Designing a nanobody against a Lin0512 family protein

The target is a Lin0512 family protein from Thermodesulfobium, possibly a single domain of it.

Target sequence: MKKRLLIEMGMGVDQHGQSPTKAAIKAIKNAIQNVYITGLIEIFNVKNLSEIEIVAELALPHPAEVNIEEVKKAFPIQGNIEVIVKEGGMSIRALKIEELKDISNEIIICCAAVSVFVNVN

Starting nanobody, numbered sequentially along the chain rather than by an antibody scheme: EVQLVESGGGQVETGGSLRLSCQASGSLDSIFFVAWFRQRPGKEREFVATIIIKDDITTYGSSVKGRFTISRDNAKSTVYLQMNSLKPEDTAVYYCYAWGEDDNSWGQGTQVTVSS

This is the structural model for those sequences.
């Protein structure tokens, strides 16, 4: 039986025009830092991370360009990870700075909502 | 990408102690947590211990709590696992794992063998 333990929010920014995927990864890592996922393992006597399920919803510009498999690799667990992408977030114009290896003058902001479930059986 | 190198494994008798080291190739400043996992023969990789780098908050798996202690030395960019009162059931390959803002990396593993 799966129980939703929590939902956490996160935000990620890609300033160097690198990709929507990098913004998504930063948003997910920002959200996960607020979820002491390793502490959940001890509290619920979970023997490995594969007993945790995660649903991540991402809202950002250019959702079709997100590499879902790369996003899944950003999680500290292996197992059941569902990633849902949708249009949202913010796209902001900024100066392109070659010394910072900027690819474009677009700044992308991604919002993430990460739900964590555990099996209690 | 951060590189992790484990050391300190080996063979020890039941009741003995070992200290494992996990040295990172760079500063721990961008790392959120470092964890130890182990894989016993024929079993899935399982959680052993973790330390949150910012606050030194530690968490232990139920089978090792009270016997193992995780710690770190930021000046050496190193995380330790002190393993006391070792049992044959602790025989495994031990892996260090770092997860942080820019990186998530596994070490190569170090073998611990506890003889009766």
């Amino acid at each position: 039986m799966k129980k939703r333990l929590l939902i956490e929010m996160g935000m990620g920014v890609d300033q160097h025009g690198q990709s929507p995927t990098k913004a998504a990864i930063k948003a997910i890592k920002n959200a996960i830092q607020n979820v002491y996922i390793t502490g959940l393992i001890e509290i619920f006597n979970v023997k490995n991370l594969s007993e945790i399920e995660i649903v991540a919803e991402l809202a950002l510009p250019h959702p079709a360009e997100v590499n879902i498999e790369e996003v899944k690799k950003a999680f500290p667990i292996q197992g059941n990870i569902e990633v849902i992408v949708k249009e949202g977030g913010m796209s902001i114009r900024a100066l392109k700075i070659e010394e910072l290896k900027d690819i474009s003058n677009e700044i992308i902001i991604c919002c993430a909502a990460v739900s964590v479930f555990v099996n209690v059986n | 990408e951060v590189q992790l190198v484990e050391s300190g494994g080996g063979q020890v008798e039941t009741g003995g102690s070992l200290r494992l080291s996990c040295q990172a190739s760079g500063s721990l400043d961008s790392i959120f947590f470092v964890a130890w996992f182990r894989q016993r023969p024929g079993k899935e990789r399982e959680f052993v211990a973790t330390i949150i780098i910012k606050d030194d908050i530690t968490t232990y798996g139920s089978s090792v709590k009270g016997r193992f202690t995780i710690s770190r030395d930021n000046a050496k960019s190193t995380v330790y696992l002190q393993m006391n009162s070792l049992k044959p059931e602790d025989t495994a390959v031990y892996y260090c794992y770092a997860w942080g803002e820019d990186d998530n990396s596994w070490g190569q593993g170090t073998q611990v063998t506890v003889s009766s």

Nothing here has been assayed: every structure and every effect on binding is a model's prediction.

The first step, T59H in CDR2, brings no real predicted change from the starting design. The binder's T59 rests against the target's E42, while histidine also reaches the target's T38 and G39 and forms a hydrogen bond with E42. Added contacts need not mean a better design, and threonine stays.

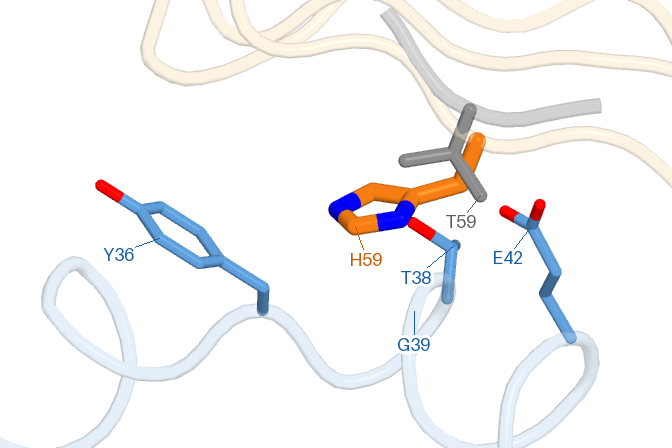
T59H beside the target's Y36, T38, G39 and E42, with the old side chain in gray, the new one in orange and target residues in blue. Only one of the repeated predictions is pictured each time, with dashes for its possible hydrogen bonds; some don't hold up in repeat predictions, and the text doesn't count them.

Next comes F33L in CDR1, and predicted affinity worsens. The binder's phenylalanine lies against the target's P76, but leucine finds no lasting contact. Aromatic rings stack well on proline, and leucine, though also hydrophobic, probably lacks the reach and the flat face. F33 is retained.

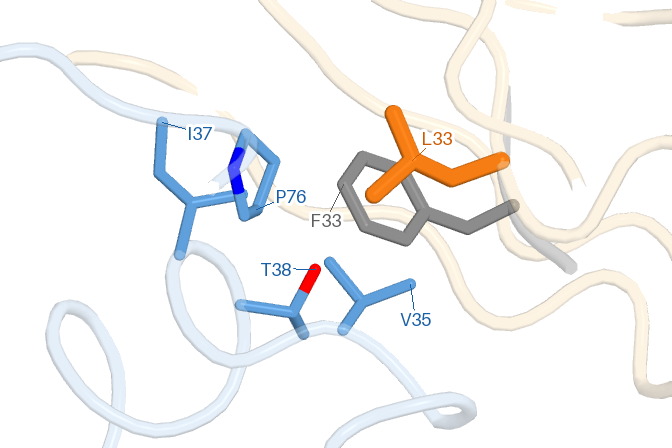
F33L with the target's V35, I37, T38 and P76.

The predicted effect of F32A, T59S, Y97F and W99F together is much weaker binding. The model cannot place this variant reliably, so we can reason only from the old contacts. The binder's F32 meets the target's Q33, T59 meets its E42, and Y97 its P76. In CDR3, W99 nestles against the target's K29, I32 and P76 and hydrogen-bonds to the backbone of its A74. Phenylalanine lacks tryptophan's breadth and ring NH, which makes W99F a suspect, though not an isolated one. The set is dropped.

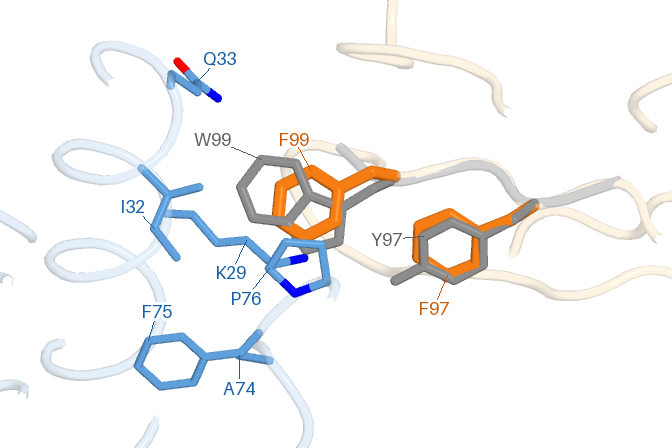
W99F and Y97F, overlaid on the earlier pose, with the target's K29, I32, Q33, A74, F75 and P76.

N104D in CDR3 is a large predicted regression. The binder's asparagine hydrogen-bonds to the target's K29 and to the backbone of its K73, whereas the variant has no dependable placement. An acid beside a lysine looks attractive, but an amide can both donate and accept hydrogen bonds, and aspartate normally only accepts. Losing the donor to the backbone may be the cost. N104 stays.

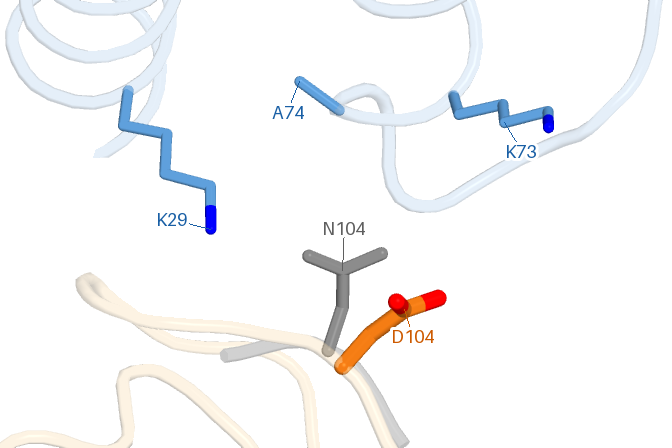
N104D with the target's K29, K73 and A74.

With F32I, D55E, Y97T and D102N, computed affinity falls sharply, and the binding geometry becomes uncertain. The binder's D55 has no regular partner and D102 only grazes the target's K29. Removing the rings that meet the target's Q33 and P76 therefore seems the likelier cause. None of these mutations is kept.

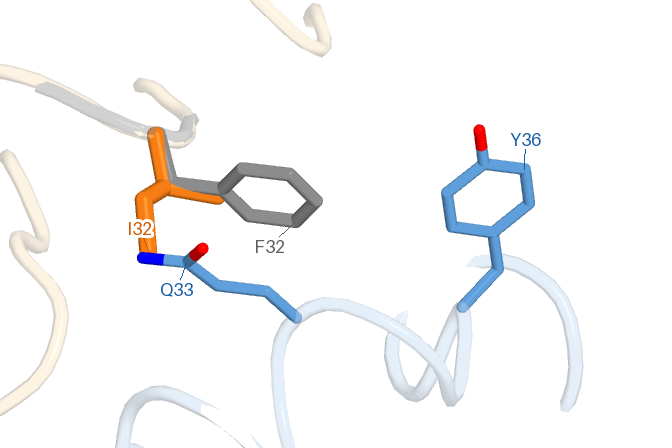
F32I, overlaid on the earlier pose, with the target's Q33 and Y36.

D103R in CDR3 is expected to weaken binding. The binder's aspartate only brushes the target's K29, and the arginine variant cannot be positioned with confidence. Turning a negative charge positive near a lysine could create repulsion even without close contact. Aspartate remains.

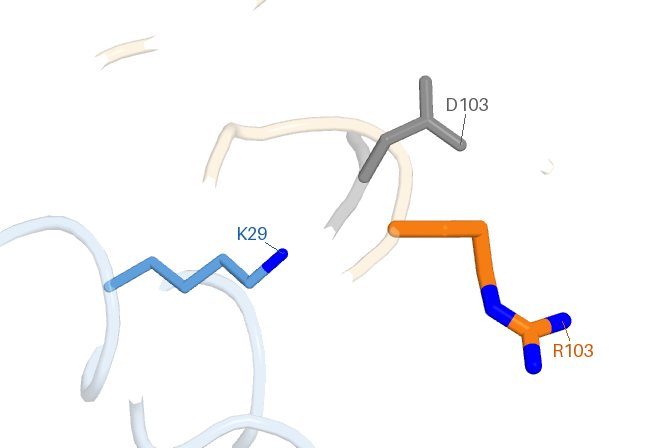
D103R with the target's K29.

Combining F33L with K54R, D55N and D56G gives another predicted regression, with no trustworthy arrangement of the complex. The three CDR2 residues have no stable target contacts to lose. F33L, which removes a ring from the target's P76, is unfavorable alone and could account for the result. The set is discarded.

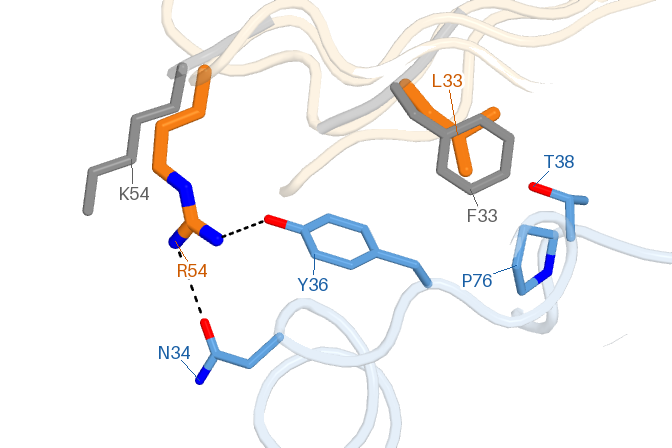
F33L and K54R with the target's N34, Y36, T38 and P76.

For D55E, Y97Q, G100P and D102N, modelled affinity is much worse, and the variant's placement is unresolved. The binder loses the tyrosine beside the target's P76. Its G100 also uses its backbone to hydrogen-bond to the target's K29, and proline, which stiffens a backbone and has no NH, could disturb that geometry. Either might matter, and all four are left behind.

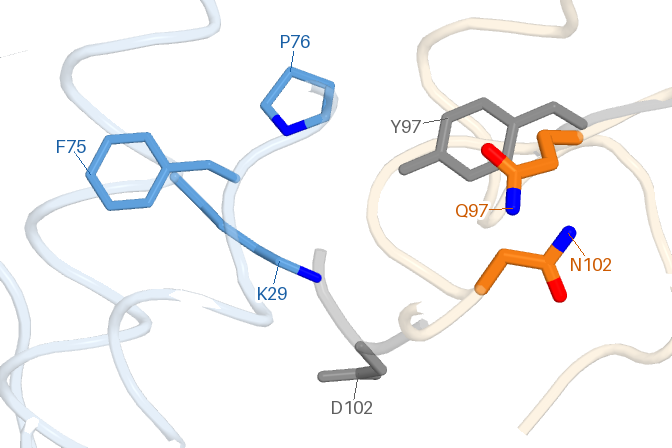
Y97Q and D102N, overlaid on the earlier pose, with the target's K29, F75 and P76.

The expected effect of I57A, T59S, Y97N and D102A is far weaker binding, again without a reliable structure. The binder's I57 and D102 have little or no contact here, while T59 touches the target's E42 and Y97 its P76. Replacing Y97 is a recurring feature of the large losses, but always alongside other mutations. The starting design remains the best so far.

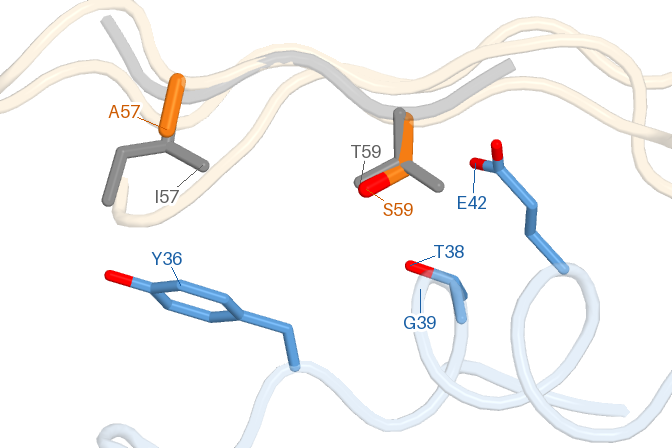
T59S and I57A with the target's Y36, T38, G39 and E42.

T50I in CDR2 with E101D in CDR3 is a predicted improvement. The binder's T50 has no consistent partner, but isoleucine meets the target's F44, a natural hydrophobic pairing. E101 only skims the target's K29, while the shorter aspartate hydrogen-bonds to its Q33. The binder also shifts, and its framework F47 leaves the target's I41. Either mutation could supply the gain, and both are carried forward.

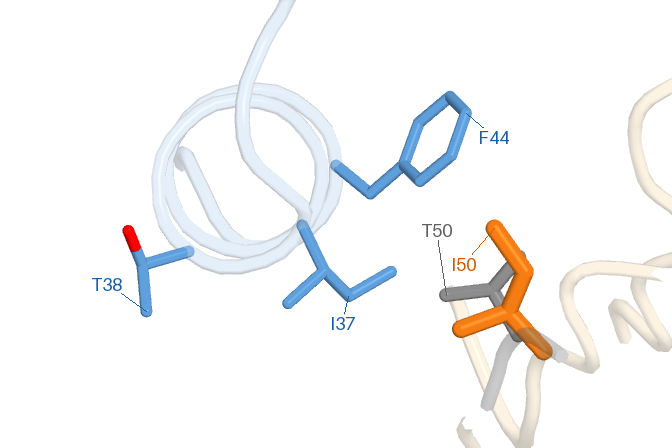
T50I with the target's I37, T38 and F44.

On this new background, F32R, T59E, Y97H and D103R lower predicted affinity greatly and leave the docking uncertain. Binder residues F32, T59 and Y97, which touch the target's Q33, I41 and P76 respectively, all become charged or more polar. The set also repeats the charge reversal near the target's K29. Several causes are plausible, and nothing is kept.

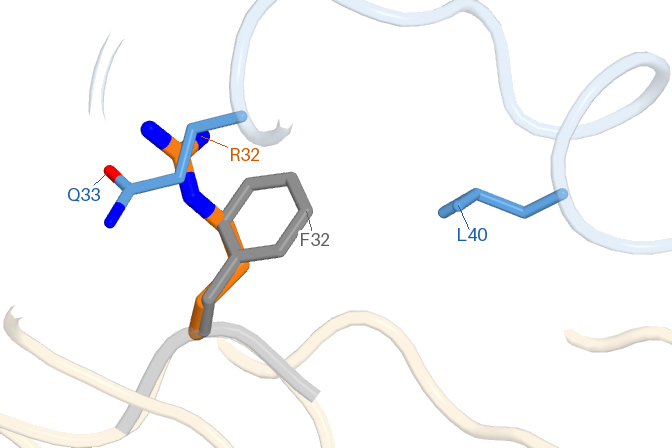
F32R, overlaid on the earlier pose, with the target's Q33 and L40.

G100D alone is expected to make binding much weaker. The binder's glycine has its backbone hydrogen bond to the target's K29, and no convincing complex emerges with aspartate. Glycine takes little room and permits unusual backbone angles, so CDR3 may need it to hold this shape. G100 stays.

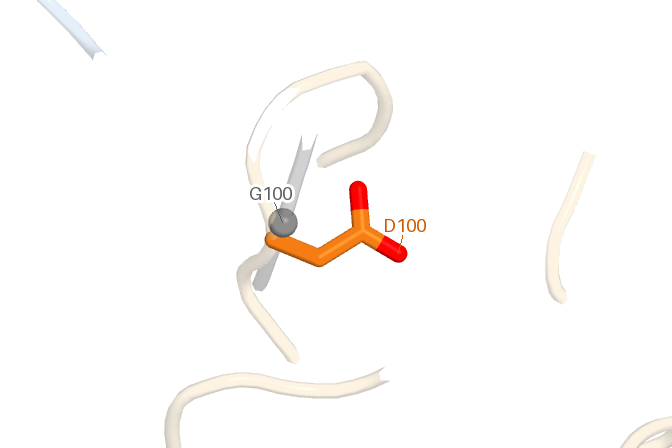
G100D, with no target residue near enough to be drawn.

I50T, G100A, D101E and D102E make a large predicted regression from the best design so far. Binder position 50 trades the target's F44 for I41, and position 101 trades its hydrogen bond to the target's Q33 for a backbone bond to K29. A100 keeps its own backbone bond to that lysine, and E102 remains marginal. Reversing the earlier gain probably explains some of the loss, and the alanine may add strain. The set is dropped.

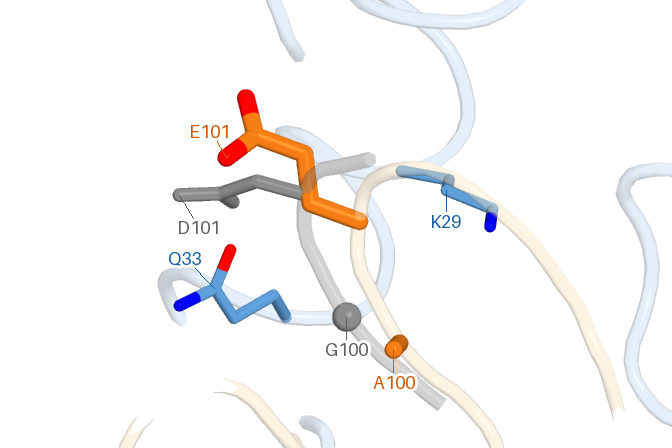
D101E and G100A with the target's K29 and Q33.

With T59S alone, computed affinity improves. The binder's serine sits against the target's I41 just as threonine does, so the contacts do not explain the gain. This mutation also appears in two earlier unfavorable sets, on a different background, which shows how little a group result says about each member. S59 is carried forward.

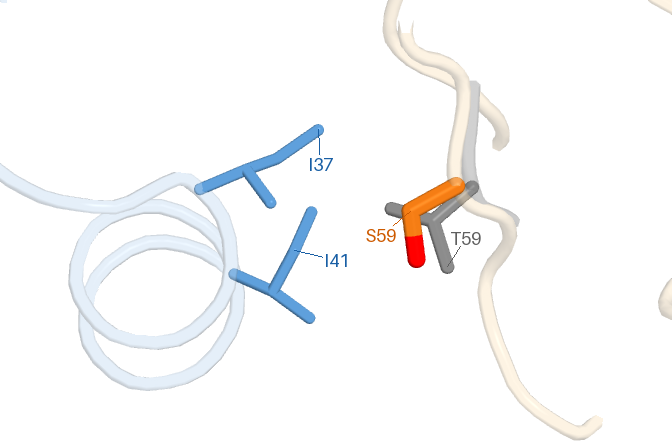
T59S with the target's I37 and I41.

The predicted effect of F32D, Y97K, G100P and D101E is much weaker binding. Charges replace the binder's rings at the target's Q33 and P76, and both mutations at 100 and 101 alter the stretch that hydrogen-bonds to the target's K29 and Q33. With no credible structure for the variant, we cannot divide the blame, and none is adopted.

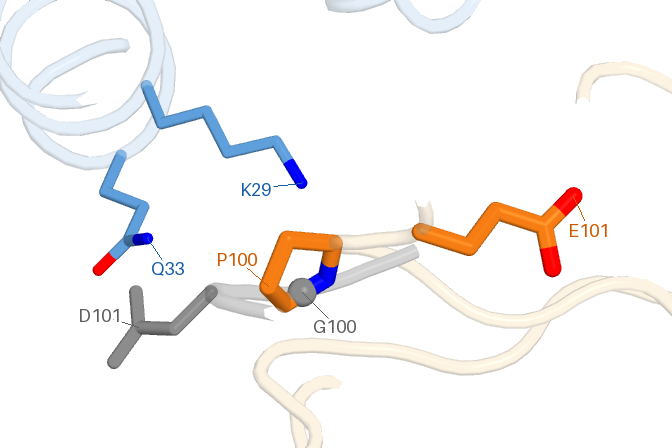
D101E and G100P, overlaid on the earlier pose, with the target's K29 and Q33.

G100R is a large predicted step backward. The model no longer settles on a complex, so the binder's backbone bond to the target's K29 cannot be confirmed. Since opposite charges both fare badly here, a need for glycine's small size or flexibility is a better inference than charge. Glycine is kept.

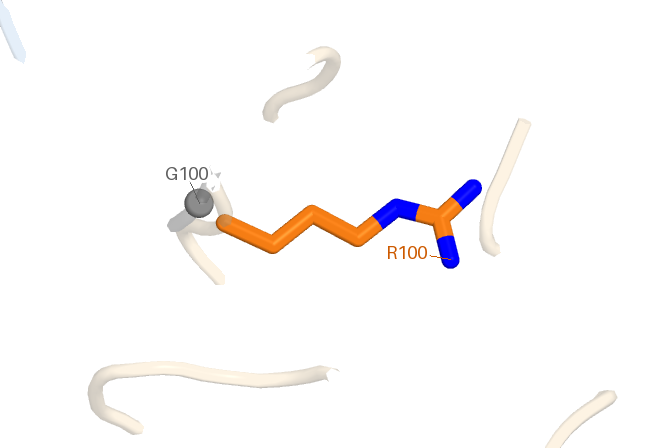
G100R, with no target residue within drawing range.

With I57M in CDR2, predicted affinity is about maintained. In the current arrangement the binder's I57 leans on the target's I37, and methionine does the same. This contact seems to accept either a branched or a flexible hydrophobic chain, and isoleucine stays for now.

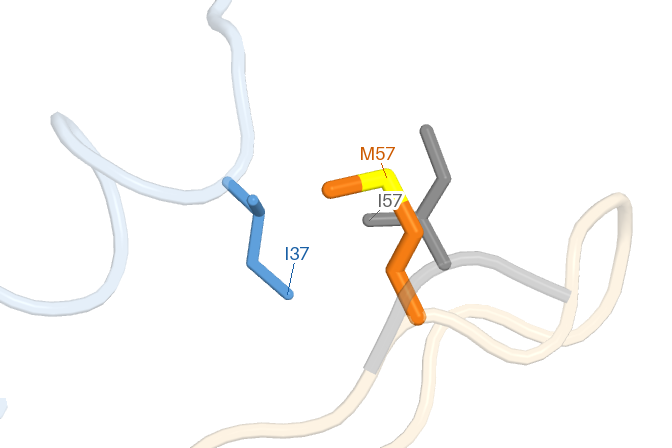
I57M with the target's I37.

I50T, I57R, S59T and D101E are expected to weaken binding. Binder position 50 moves from the target's I37 and F44 to T38, position 57 from I37 to Y36, and position 59 from I41 to T38 and E42. Position 101 keeps its backbone bond to the target's K29 but loses Q33. As the binder shifts, its F33, F37 and F47 all leave the target's F44. Lost hydrophobic contact may contribute, but three of these mutations undo earlier gains, so R57 cannot be judged separately. The set is discarded.

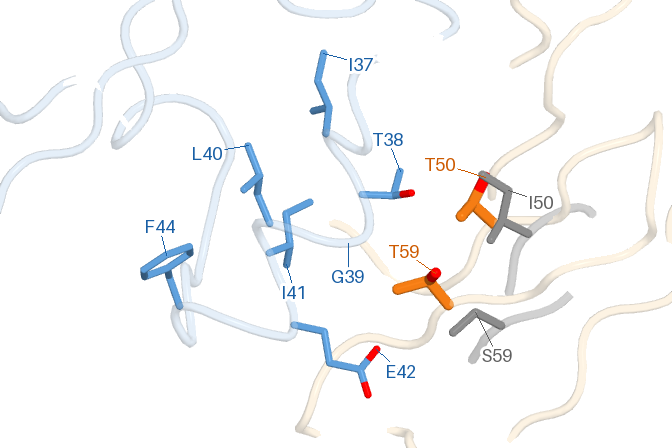
S59T and I50T with the target's I37, T38, G39, L40, I41, E42 and F44.

D55Q, D56G, I57N and T58Y together are a predicted improvement on the best design so far. The binder's N57 gives up isoleucine's contact with the target's I37 and hydrogen-bonds to its T38, a polar partner suited to an amide. Position 58 goes from grazing the target's I37 to grazing T38 and E42, while 55 and 56 still make no regular contact. The binder shifts again: its F33 gains the target's I37, and I52 and S59 gain T38. Its F33, F37 and F47 leave the target's F44 here too, so that cluster appears dispensable. A better fit around the target's T38 may explain the gain, though no mutation is isolated. All four are kept.

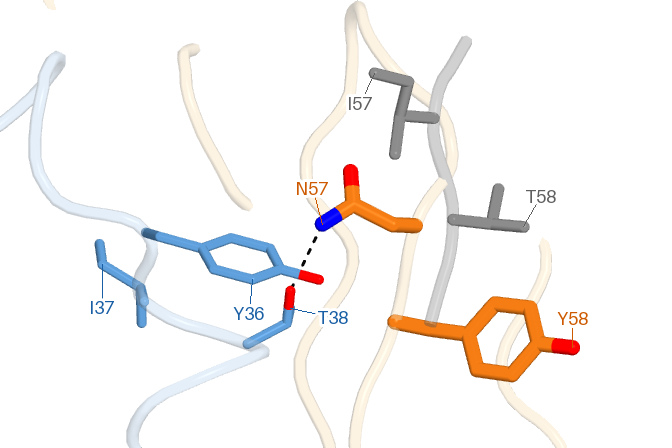
I57N and T58Y with the target's Y36, I37 and T38.

The best design overall carries T50I, D55Q, D56G, I57N, T58Y, T59S and E101D. It is predicted to bind far better than the start, with moderate confidence in the modelled interface.

Final sequence: EVQLVESGGGQVETGGSLRLSCQASGSLDSIFFVAWFRQRPGKEREFVAIIIIKQGNYSYGSSVKGRFTISRDNAKSTVYLQMNSLKPEDTAVYYCYAWGDDDNSWGQGTQVTVSS

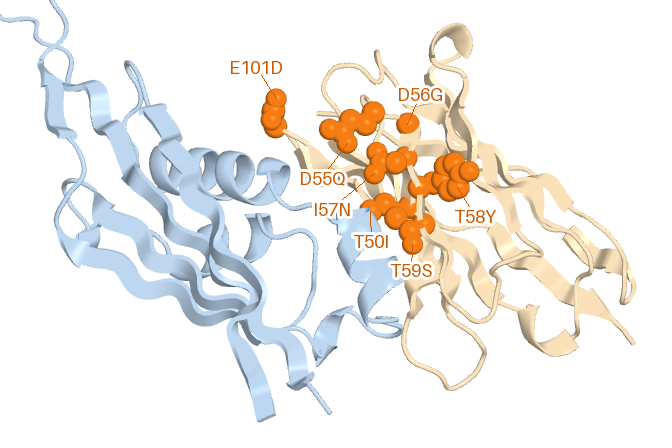
The whole final complex, with the target in pale blue, the binder in pale orange and side chains that differ from the start as orange spheres.

The predictions favor a binder that covers two parts of this target. At the first, the binder's aromatic F33, Y97 and W99 gather on the target's P76, with W99 also reaching K29, I32, Q33 and the A74 backbone, and the binder's F32 meeting Q33. Of these rings, only F33 is tested alone. Around them, the model prefers glycine at binder position 100 and asparagine at 104, both bonding to the target's K29, with the asparagine also bonding to the K73 backbone. Aspartate at 101 supplies a hydrogen bond to the target's Q33.

At the second part, the target's I37 and I41 take hydrophobic partners, the binder's F33 and F47, while its T38 and E42 take mainly polar ones. The binder's N57 hydrogen-bonds to that threonine, with I52 alongside, and the glutamate receives a hydrogen bond from the binder's S59 and a salt bridge from its framework K65. Binder I50 arrives with a gain but has no steady contact in the final model. The predictions argue against stripping away the aromatic rings, replacing the binder's G100, putting an acid at 104, or putting arginine at 103 near the target's K29.